Side-chain replacements in an antibody Fv designed against a bacterial acyl-CoA thioesterase

The target is a bacterial acyl-CoA thioesterase, or possibly one domain of it: MKKIEYTKTIYTYEIDASQHASNIAYIQWMEVARLRLLEKVGLPIHEIKSKGFVPALVRTNISYKKPLFIGDEVRVVLWLSELRSMSANMSFEFYNQHNQLVATGEQAGLFISLEKQRPHKLSQQDRKRFEPYVSESSK

The starting Fv, with each chain numbered sequentially, is: VH: EVQLVESGGGLVQPGRSLRLSCAASGFTFSNVNTHWVRQAPGKGLEWVSGILVSIGMAGYADSVKGRFTISRDNAKNSLYLQMNSLRAEDTALYYCAKLNDIQTSWSPYIDVWGQGTMVTVSS VL: DIQMTQSPSSVSASVGDRVTITCRATQGELDLLAWYQQKPGKAPKLLIYAASNLQSGVPSRFSGSGSGTDFTLTISSLQPEDFATYYCQQNLPLLSTFGGGTKVEIK

The predicted pose of the binder on its target:
């Protein structure tokens, strides 16, 4: 199973009044991870609209375990916990510079057909692009 | 308090048009997905149409697509359903419905229902 | 293209009985199924969201379970106020589907 991974340093604009990384920062990091997945499978976000569909999120859940502070590093990990005919469940893990799990996340999403204005069923070709990122336990 | 009040129902002949209104209060209307749901007398619930604010699009049940148009006016906190080419099978109590705020909730469901407005299509 | 089949269409039961209502989707896209209760002459009321989460203020005798295509609403000990019709709903972006409903009648 392949995973999307990236690392970044925590900066001031990611800190809220509690002096640790904000909920909004985590949402943005998850969006970046999803965009990188789309790039890796050959469906970059700026090209998906021309193919006639757009992504839509249905659900987001984040469980915080340890805080992140300014100057820390976060390593964001994304994989697909399940791939269905029109939708996917996405799992996230967040690690600090000491490789400690600081948060977990889940998102569910699908694509919308612009022409039909309803959920889009991925073609078998497009579906196959995502399969390397799907968890073995869901197969 | 959150309220949805439907109006504009009545008796109408087949082939005619009718416009339903839903006045909303007690929440930030522009940020919330809204639906029309109908229930024929003695029958179950049927989703009619909804607005997905995140991408600015509307969806329709197959039974009404091409005949009904959902719209809203954020300045008036109002949701509308334009119903054209009405048929006897469109006879129902029409509910306006508000979904939970998906920006702060992780599970979409209908949060608040209006009282409904009755539409009767009969010659 | 998702349809919801809800069963049974009606059930007659006594106070104290366990009542089970099932909802089956033709395809399991998301486990975001809601259950609603509707009493005569009133708008529906949310009982369960996301398949198994009990809405605030709903009695603990109500519970939901299931995932994928098969979902269940259970009333562990039926009370007189539970006379109503129950609906499941799968709510996808721009496409929502209700089950056909289950009427629960108290003997």
């Amino acid at each position: 199973m392949k995973k999307i991974e990236y690392t970044k340093t925590i900066y001031t604009y990611e800190i809220d009044a509690s002096q640790h990384a904000s909920n909004i920062a985590y949402i943005q990091w998850m969006e970046v991870a999803r965009l990188r997945l789309l790039e890796k499978v050959g469906l970059p976000i700026h090209e998906i609209k021309s193919k006639g569909f757009v992504p839509a999120l249905v659900r987001t859940n984040i469980s915080y375990k340890k805080p992140l502070f300014i100057g820390d590093e976060v390593r964001v990990v994304l994989w697909l916990s399940e791939l269905r005919s029109m939708s996917a469940n996405m799992s996230f893990e967040f690690y600090n510079q000491h490789n400690q799990l600081v948060a977990t996340g889940e998102q569910a999403g699908l694509f919308i057909s612009l022409e039909k204005q309803r959920p889009h069923k991925l073609s078998q070709q497009d579906r196959k692009r995502f399969e390397p990122y799907v968890s073995e336990s869901s197969k | 308090e959150v309220q949805l009040v439907e109006s504009g129902g009545g008796l109408v002949q087949p082939g005619r048009s009718l416009r339903l209104s839903c006045a909303a209060s007690g929440f930030t209307f522009s940020n919330v997905n809204t639906h029309w749901v109908r229930q024929a007398p003695g029958k179950g619930l049927e989703w009619v149409s909804g607005i997905l604010v995140s991408i600015g699009m509307a969806g329709y049940a197959d039974s009404v697509k091409g005949r009904f148009t959902i719209s809203r006016d954020n300045a008036k906190n109002s949701l509308y359903l334009q119903m054209n080419s009405l048929r006897a099978e469109d006879t129902a109590l029409y509910y306006c419905a508000k979904l939970n705020d998906i920006q702060t909730s992780w599970s979409p469901y209908i949060d608040v229902w209006g009282q409904g407005t009755m539409v009767t299509v009969s010659s | 293209d998702i349809q919801m089949t809800q069963s049974p269409s009606s059930v007659s039961a006594s106070v104290g009985d366990r009542v089970t209502i099932t909802c089956r989707a033709t395809q399991g896209e998301l486990d975001l199924l809601a259950w609603y209760q509707q009493k005569p002459g009133k708008a529906p009321k949310l009982l369960i969201y996301a398949a198994s989460n009990l809405q605030s203020g709903v009695p603990s005798r109500f519970s939901g379970s299931g995932s994928g295509t098969d979902f269940t609403l259970t009333i562990s000990s039926l009370q007189p106020e539970d006379f109503a019709t129950y609906y499941c709903q799968q709510n996808l972006p721009l496409l929502s589907t209700f089950g056909g409903g289950t009427k629960v009648e108290i003997k």

Every structure and binding effect described here is a computational prediction rather than a measurement.

The first mutant carries VL L32Y/P93K, and with these replacements the Fv is predicted to bind the target far less tightly. In the starting design, VL L32 in CDR-L1 rests against target V58, while VL P93 in CDR-L3 touches target V58 and L110. The mutant cannot be placed reliably on the target, so its contacts are unknown. A charged lysine probably suits this nonpolar patch poorly, though the larger tyrosine may share the blame. The starting design remains the running best.

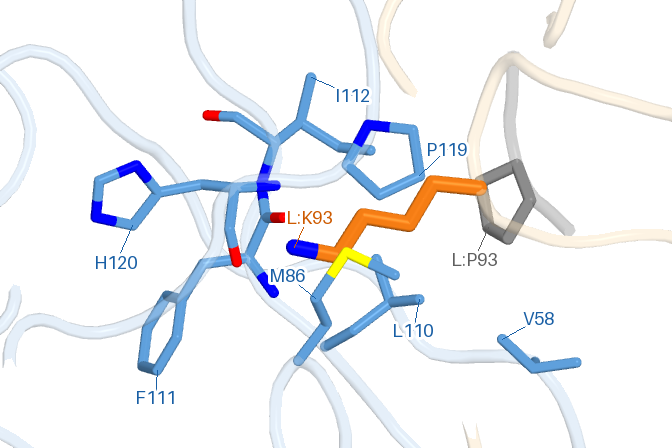
VL P93K is overlaid on the starting pose near target V58, L110 and I112, with the old side chain gray, the new one orange and target residues blue. Only one of the repeated predictions is pictured each time, with dashes for its possible hydrogen bonds; only those that persist from model to model count as bonds in the text.

The modelled interaction between the target and the VL L92G/L94K mutant suffers badly. Both positions lie in CDR-L3, where L92 leans on target P119 and L94 fits against target I112, Q117 and R118. No dependable pose emerges for the mutant. Glycine removes a packing side chain, and lysine would bring a positive charge close to target R118, so either could be costly. Neither is kept.

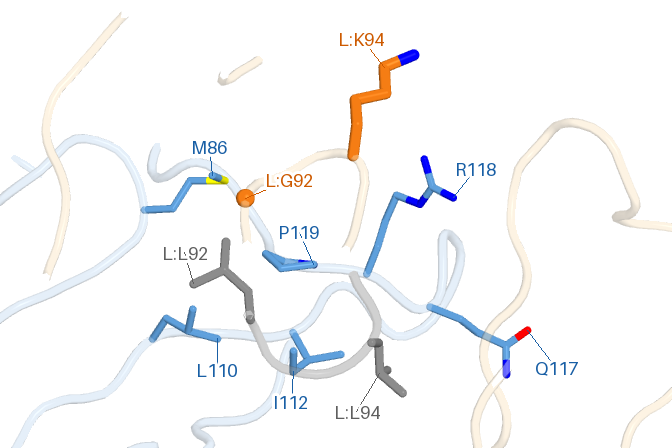
VL L92G/L94K is overlaid on the starting pose near target I112, Q117, R118 and P119.

Predicted affinity following VL L92Y/L95I turns out lower, and the running best stands. The two original leucines both contact target P119, whereas the mutant's placement is uncertain. Tyrosine and isoleucine still offer nonpolar surface, which suggests that shape matters here too: one adds a broad ring, and the other branches closer to the backbone.

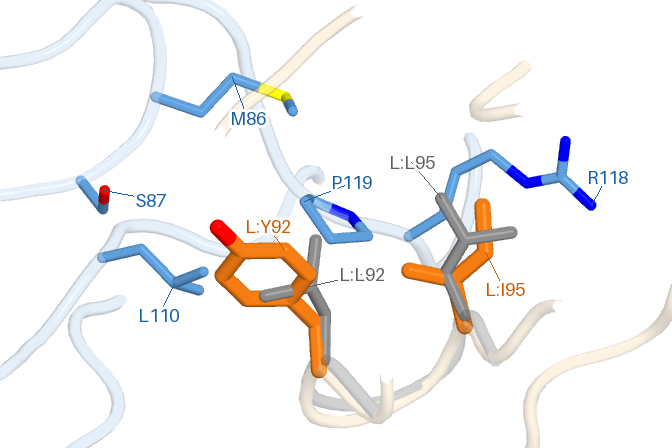
VL L92Y/L95I is overlaid on the starting pose near target M86, L110 and P119.

VH M57L with VL L32F/P93V/L94F, applied to the running best, yields a looser binder in the prediction and is set aside. VH M57 in CDR-H2 originally lies against target I112, L114 and Q117, while the VL residues cover a surface that includes target V58, L110 and I112. The mutant has no trustworthy pose to compare. All four replacements are hydrophobic, so keeping that character is apparently not enough, although their effects cannot be separated.

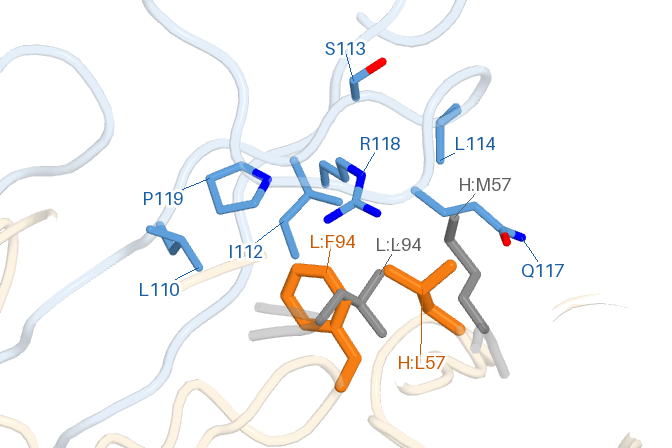
VL L94F and VH M57L are shown with target I112, L114, Q117 and R118.

Swapped into the running best, VH A58L with VL L94R is expected to impair binding severely. VH A58 in CDR-H2 only grazes target Q117, and VL L94 sits against target I112, Q117 and R118. Where the new side chains would settle is unresolved. Like the earlier lysine, arginine at VL 94 may be repelled by target R118, and the added leucine may also lack room. Both are dropped.

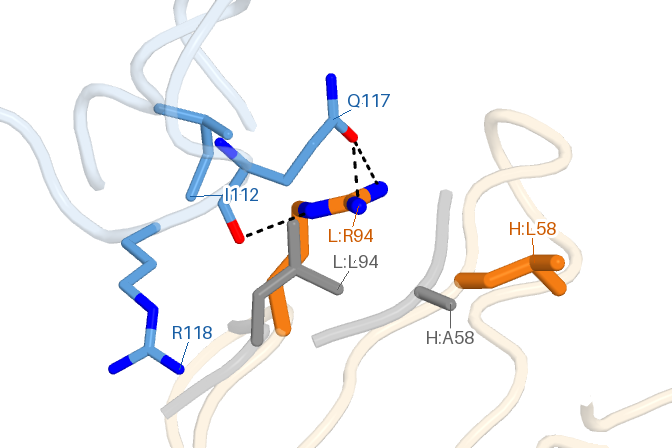
VL L94R and VH A58L are shown with target I112, Q117 and R118.

Following VH Q103R/W106S, the Fv is predicted to bind more tightly, and this mutant becomes the running best. In CDR-H3, W106 lies against target R59, while the serine replacing it only brushes target V58 and T60. However, neighbouring VH S105 now packs against target T60 and forms a backbone-to-backbone hydrogen bond with it. Removing the bulky ring may let the loop approach that target strand. VH 103 has no persistent contact before or after, but an indirect contribution cannot be excluded.

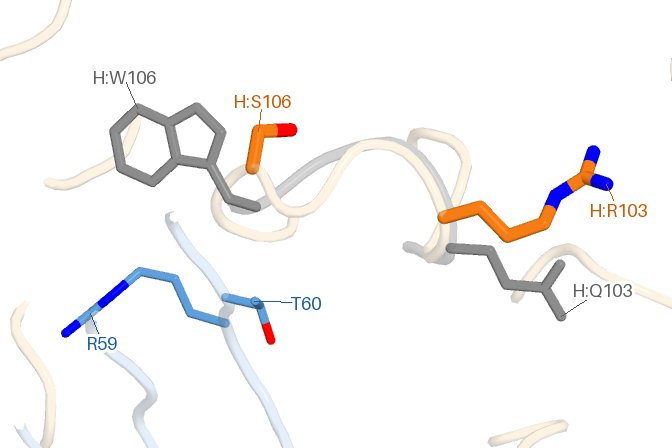
VH Q103R/W106S is shown with target R59 and T60.

The computed interaction between the target and the mutant combining VH L52M with VL L30R suffers. In CDR-H2, the methionine firms up a marginal contact with target A56. In CDR-L1, however, L30 packs against target V58 and S87 and has a backbone hydrogen bond to target R59, and arginine holds none of these. The Fv shifts: VH I102 reaches target V58 and T60, while VH I55 and M57 leave target I112. Losing the leucine plausibly outweighs the gains, and the pair is discarded.

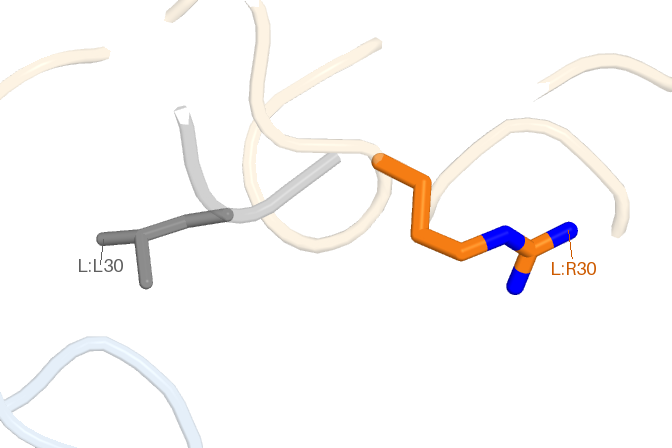
VL L30R is shown with the earlier binder overlaid on the new pose and no target residue within drawing range.

With VH S105D and VL P93V, modelled affinity comes out lower, so neither is carried forward. Aspartate keeps only a faint contact with target T60, giving up the serine's packing and backbone hydrogen bond. Valine loses the proline's hold on target V58 and L110. Although VL L30 gains contact with target L110, VL E29 loses hydrogen bonds to the backbone of target S85 and S87. Every mutant that replaces VL P93 has fared worse, hinting that its rigid ring matters, but none changes it alone.

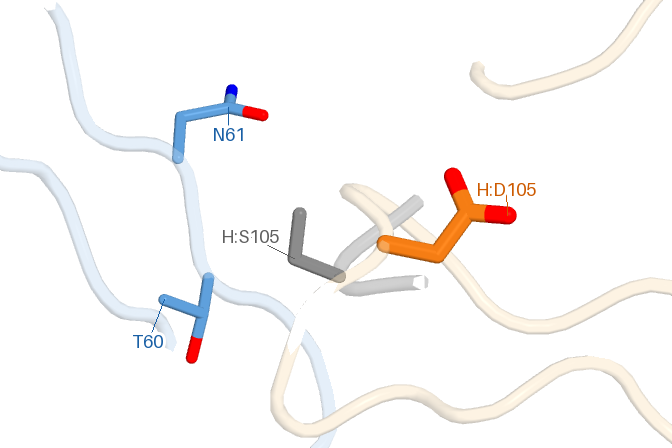
VH S105D is shown with target T60 and N61.

Applying VH I55F with VL G28P/D31L/L92K yields what is predicted to be a much looser binder. In the running best, VH I55 touches target I112, VL L92 touches target P119, and VL D31 forms a salt bridge with target R84, which VL G28 just skims. The mutant finds no convincing pose. Leucine cannot keep that salt bridge, which is one likely cost, but the aromatic ring, stiffer backbone and new charge could each contribute. The running best stays.

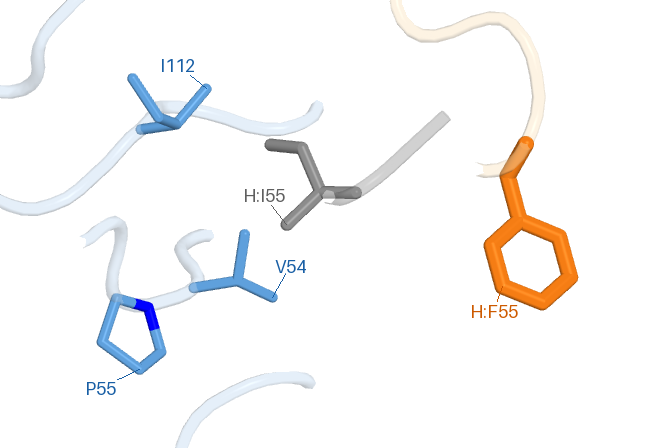
VH I55F is overlaid on the earlier pose near target V54, P55 and I112.

Introduced into the running best, VH I102L/S105G/S107E with VL N91D boosts predicted binding, and all four are kept. VH S107 has no lasting target contact, but glutamate there lies along target R59 and forms a salt bridge with it. VH L102 now lightly touches target V58, and VH A58 gains a backbone hydrogen bond to target Q117. In exchange, VH G105 gives up the serine's bond to target T60, and VH P108 and VL L32 come away from target V58. VL 91 makes no stable contact in either form. The salt bridge is an attractive explanation, though this mutant does not isolate it.

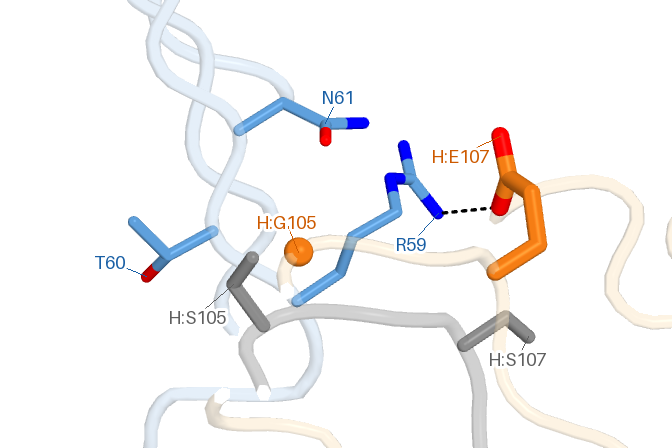
VH S105G/S107E is shown with target R59, T60 and N61.

After VH G59L/L102Y, the Fv is expected to bind far less tightly, and the pair is not kept. Locally, both replacements turn glancing contacts into fuller ones. VH L59 in CDR-H2 packs against target Q117, and VH Y102 meets target L57 and V58 while bonding backbone to backbone with target T60. Elsewhere, VH A58 loses its bond to target Q117, VL L30 leaves target V58, and VL L92 leaves target P119. The larger side chains may win their own contacts at the expense of the overall fit.

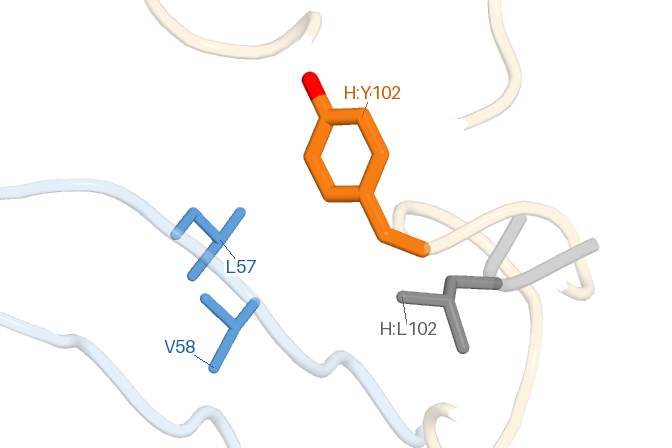
VH L102Y is shown with target L57 and V58.

For the mutant carrying VH M57Q and VL E29L, the predicted interaction with the target suffers. Glutamine trades the methionine's contacts with target I112 and Q117 for target L114. VL E29 hydrogen-bonds to target S85 and S87 and to the backbone of target M86 and S87, whereas leucine only packs, against target M86, L110 and P119. The Fv also shifts, breaking the backbone hydrogen bond from VH Y60 to target R118. Nonpolar packing seems a poor substitute for the glutamate's polar network, though the methionine may be missed too. The running best is unchanged.

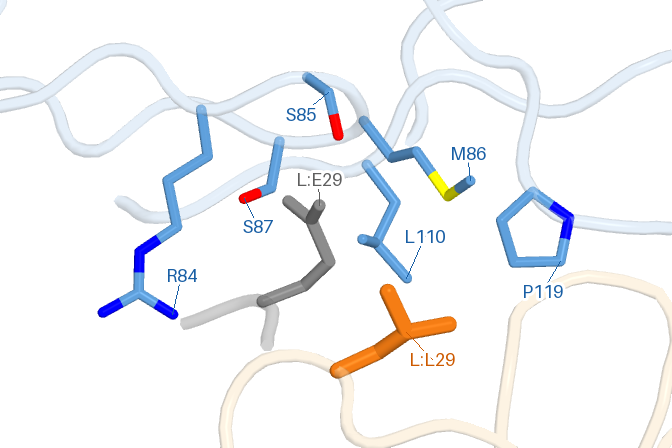
VL E29L is shown with target S85, M86, S87, L110 and P119.

Computed affinity following VH E107Y/Y109R turns out higher, making this the running best. Tyrosine at VH 107 still packs against target R59, although the salt bridge is gone. VH G105 gains a backbone hydrogen bond to target R59, and VH P108 returns to target V58. Aromatic rings often lie favorably against arginine, so packing may be what both glutamate and tyrosine contribute here. VH 109 has no steady contact as either residue, and the contacts do not explain its role.

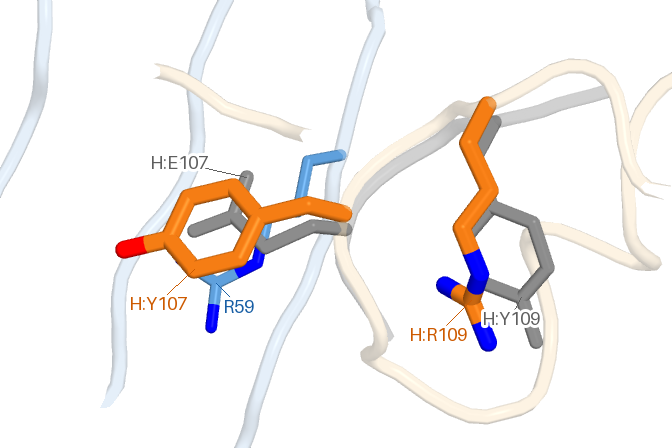
VH E107Y/Y109R is shown with target R59.

Placed in the running best, VH G105Y/P108G greatly impairs modelled binding and is rejected. VH G105's backbone bond to target R59 and VH P108's contact with target V58 both vanish, and neither new residue engages the target consistently. VH Y107 also moves from target R59 to V58. Glycine permits unusual backbone angles while proline restricts them, so replacing both probably reshapes CDR-H3.

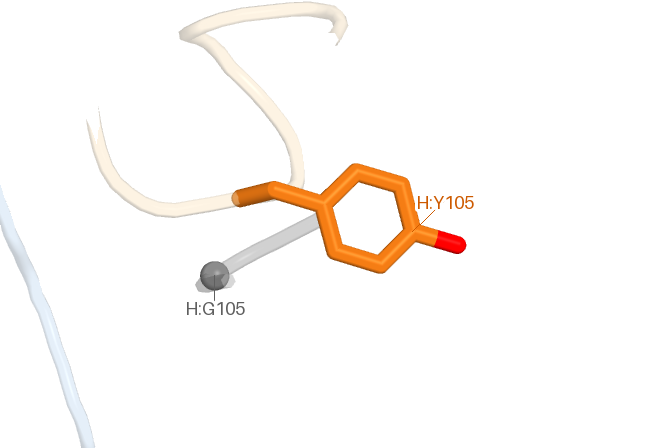
VH G105Y is shown with the earlier binder overlaid on the new pose and no target residue within drawing range.

The best design overall carries VH I102L/Q103R/S105G/W106S/S107Y/Y109R and VL N91D, and it is predicted to bind far better than the starting Fv, with a confidently modelled interface.

Its sequence is: VH: EVQLVESGGGLVQPGRSLRLSCAASGFTFSNVNTHWVRQAPGKGLEWVSGILVSIGMAGYADSVKGRFTISRDNAKNSLYLQMNSLRAEDTALYYCAKLNDLRTGSYPRIDVWGQGTMVTVSS VL: DIQMTQSPSSVSASVGDRVTITCRATQGELDLLAWYQQKPGKAPKLLIYAASNLQSGVPSRFSGSGSGTDFTLTISSLQPEDFATYYCQQDLPLLSTFGGGTKVEIK

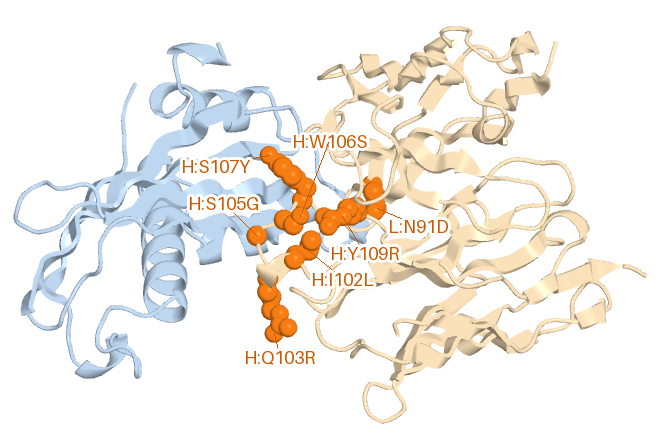
The whole final complex shows the target in pale blue and the binder in pale orange, with side chains that differ from the start as orange spheres.

Against this target, the predictions favor keeping a closely fitted set of nonpolar side chains: VL L30 and P93 on target V58, VL L92 and L95 on target P119, and VL L94 with VH I55 and M57 on target I112. Around these they favor polar partners. VL Q27 and E29 hydrogen-bond to the target's S85 to S87 stretch, VL D31 pairs with target R84, and VH D62 and VL D1 pair with target R118. VH A58 and Y60 add backbone hydrogen bonds to target Q117 and R118.

Every predicted gain involves CDR-H3, where the favored arrangement has small residues at VH 105 and 106, tyrosine at VH 107 against target R59, and proline at VH 108 against target V58. The predictions disfavor positive charges at VL 30 and VL 92 to 94, loss of the CDR-L1 acids, and extra bulk at VH 59, 102 or 105. Because the replacements all come in groups, these preferences are firmer for the combinations than for any single residue.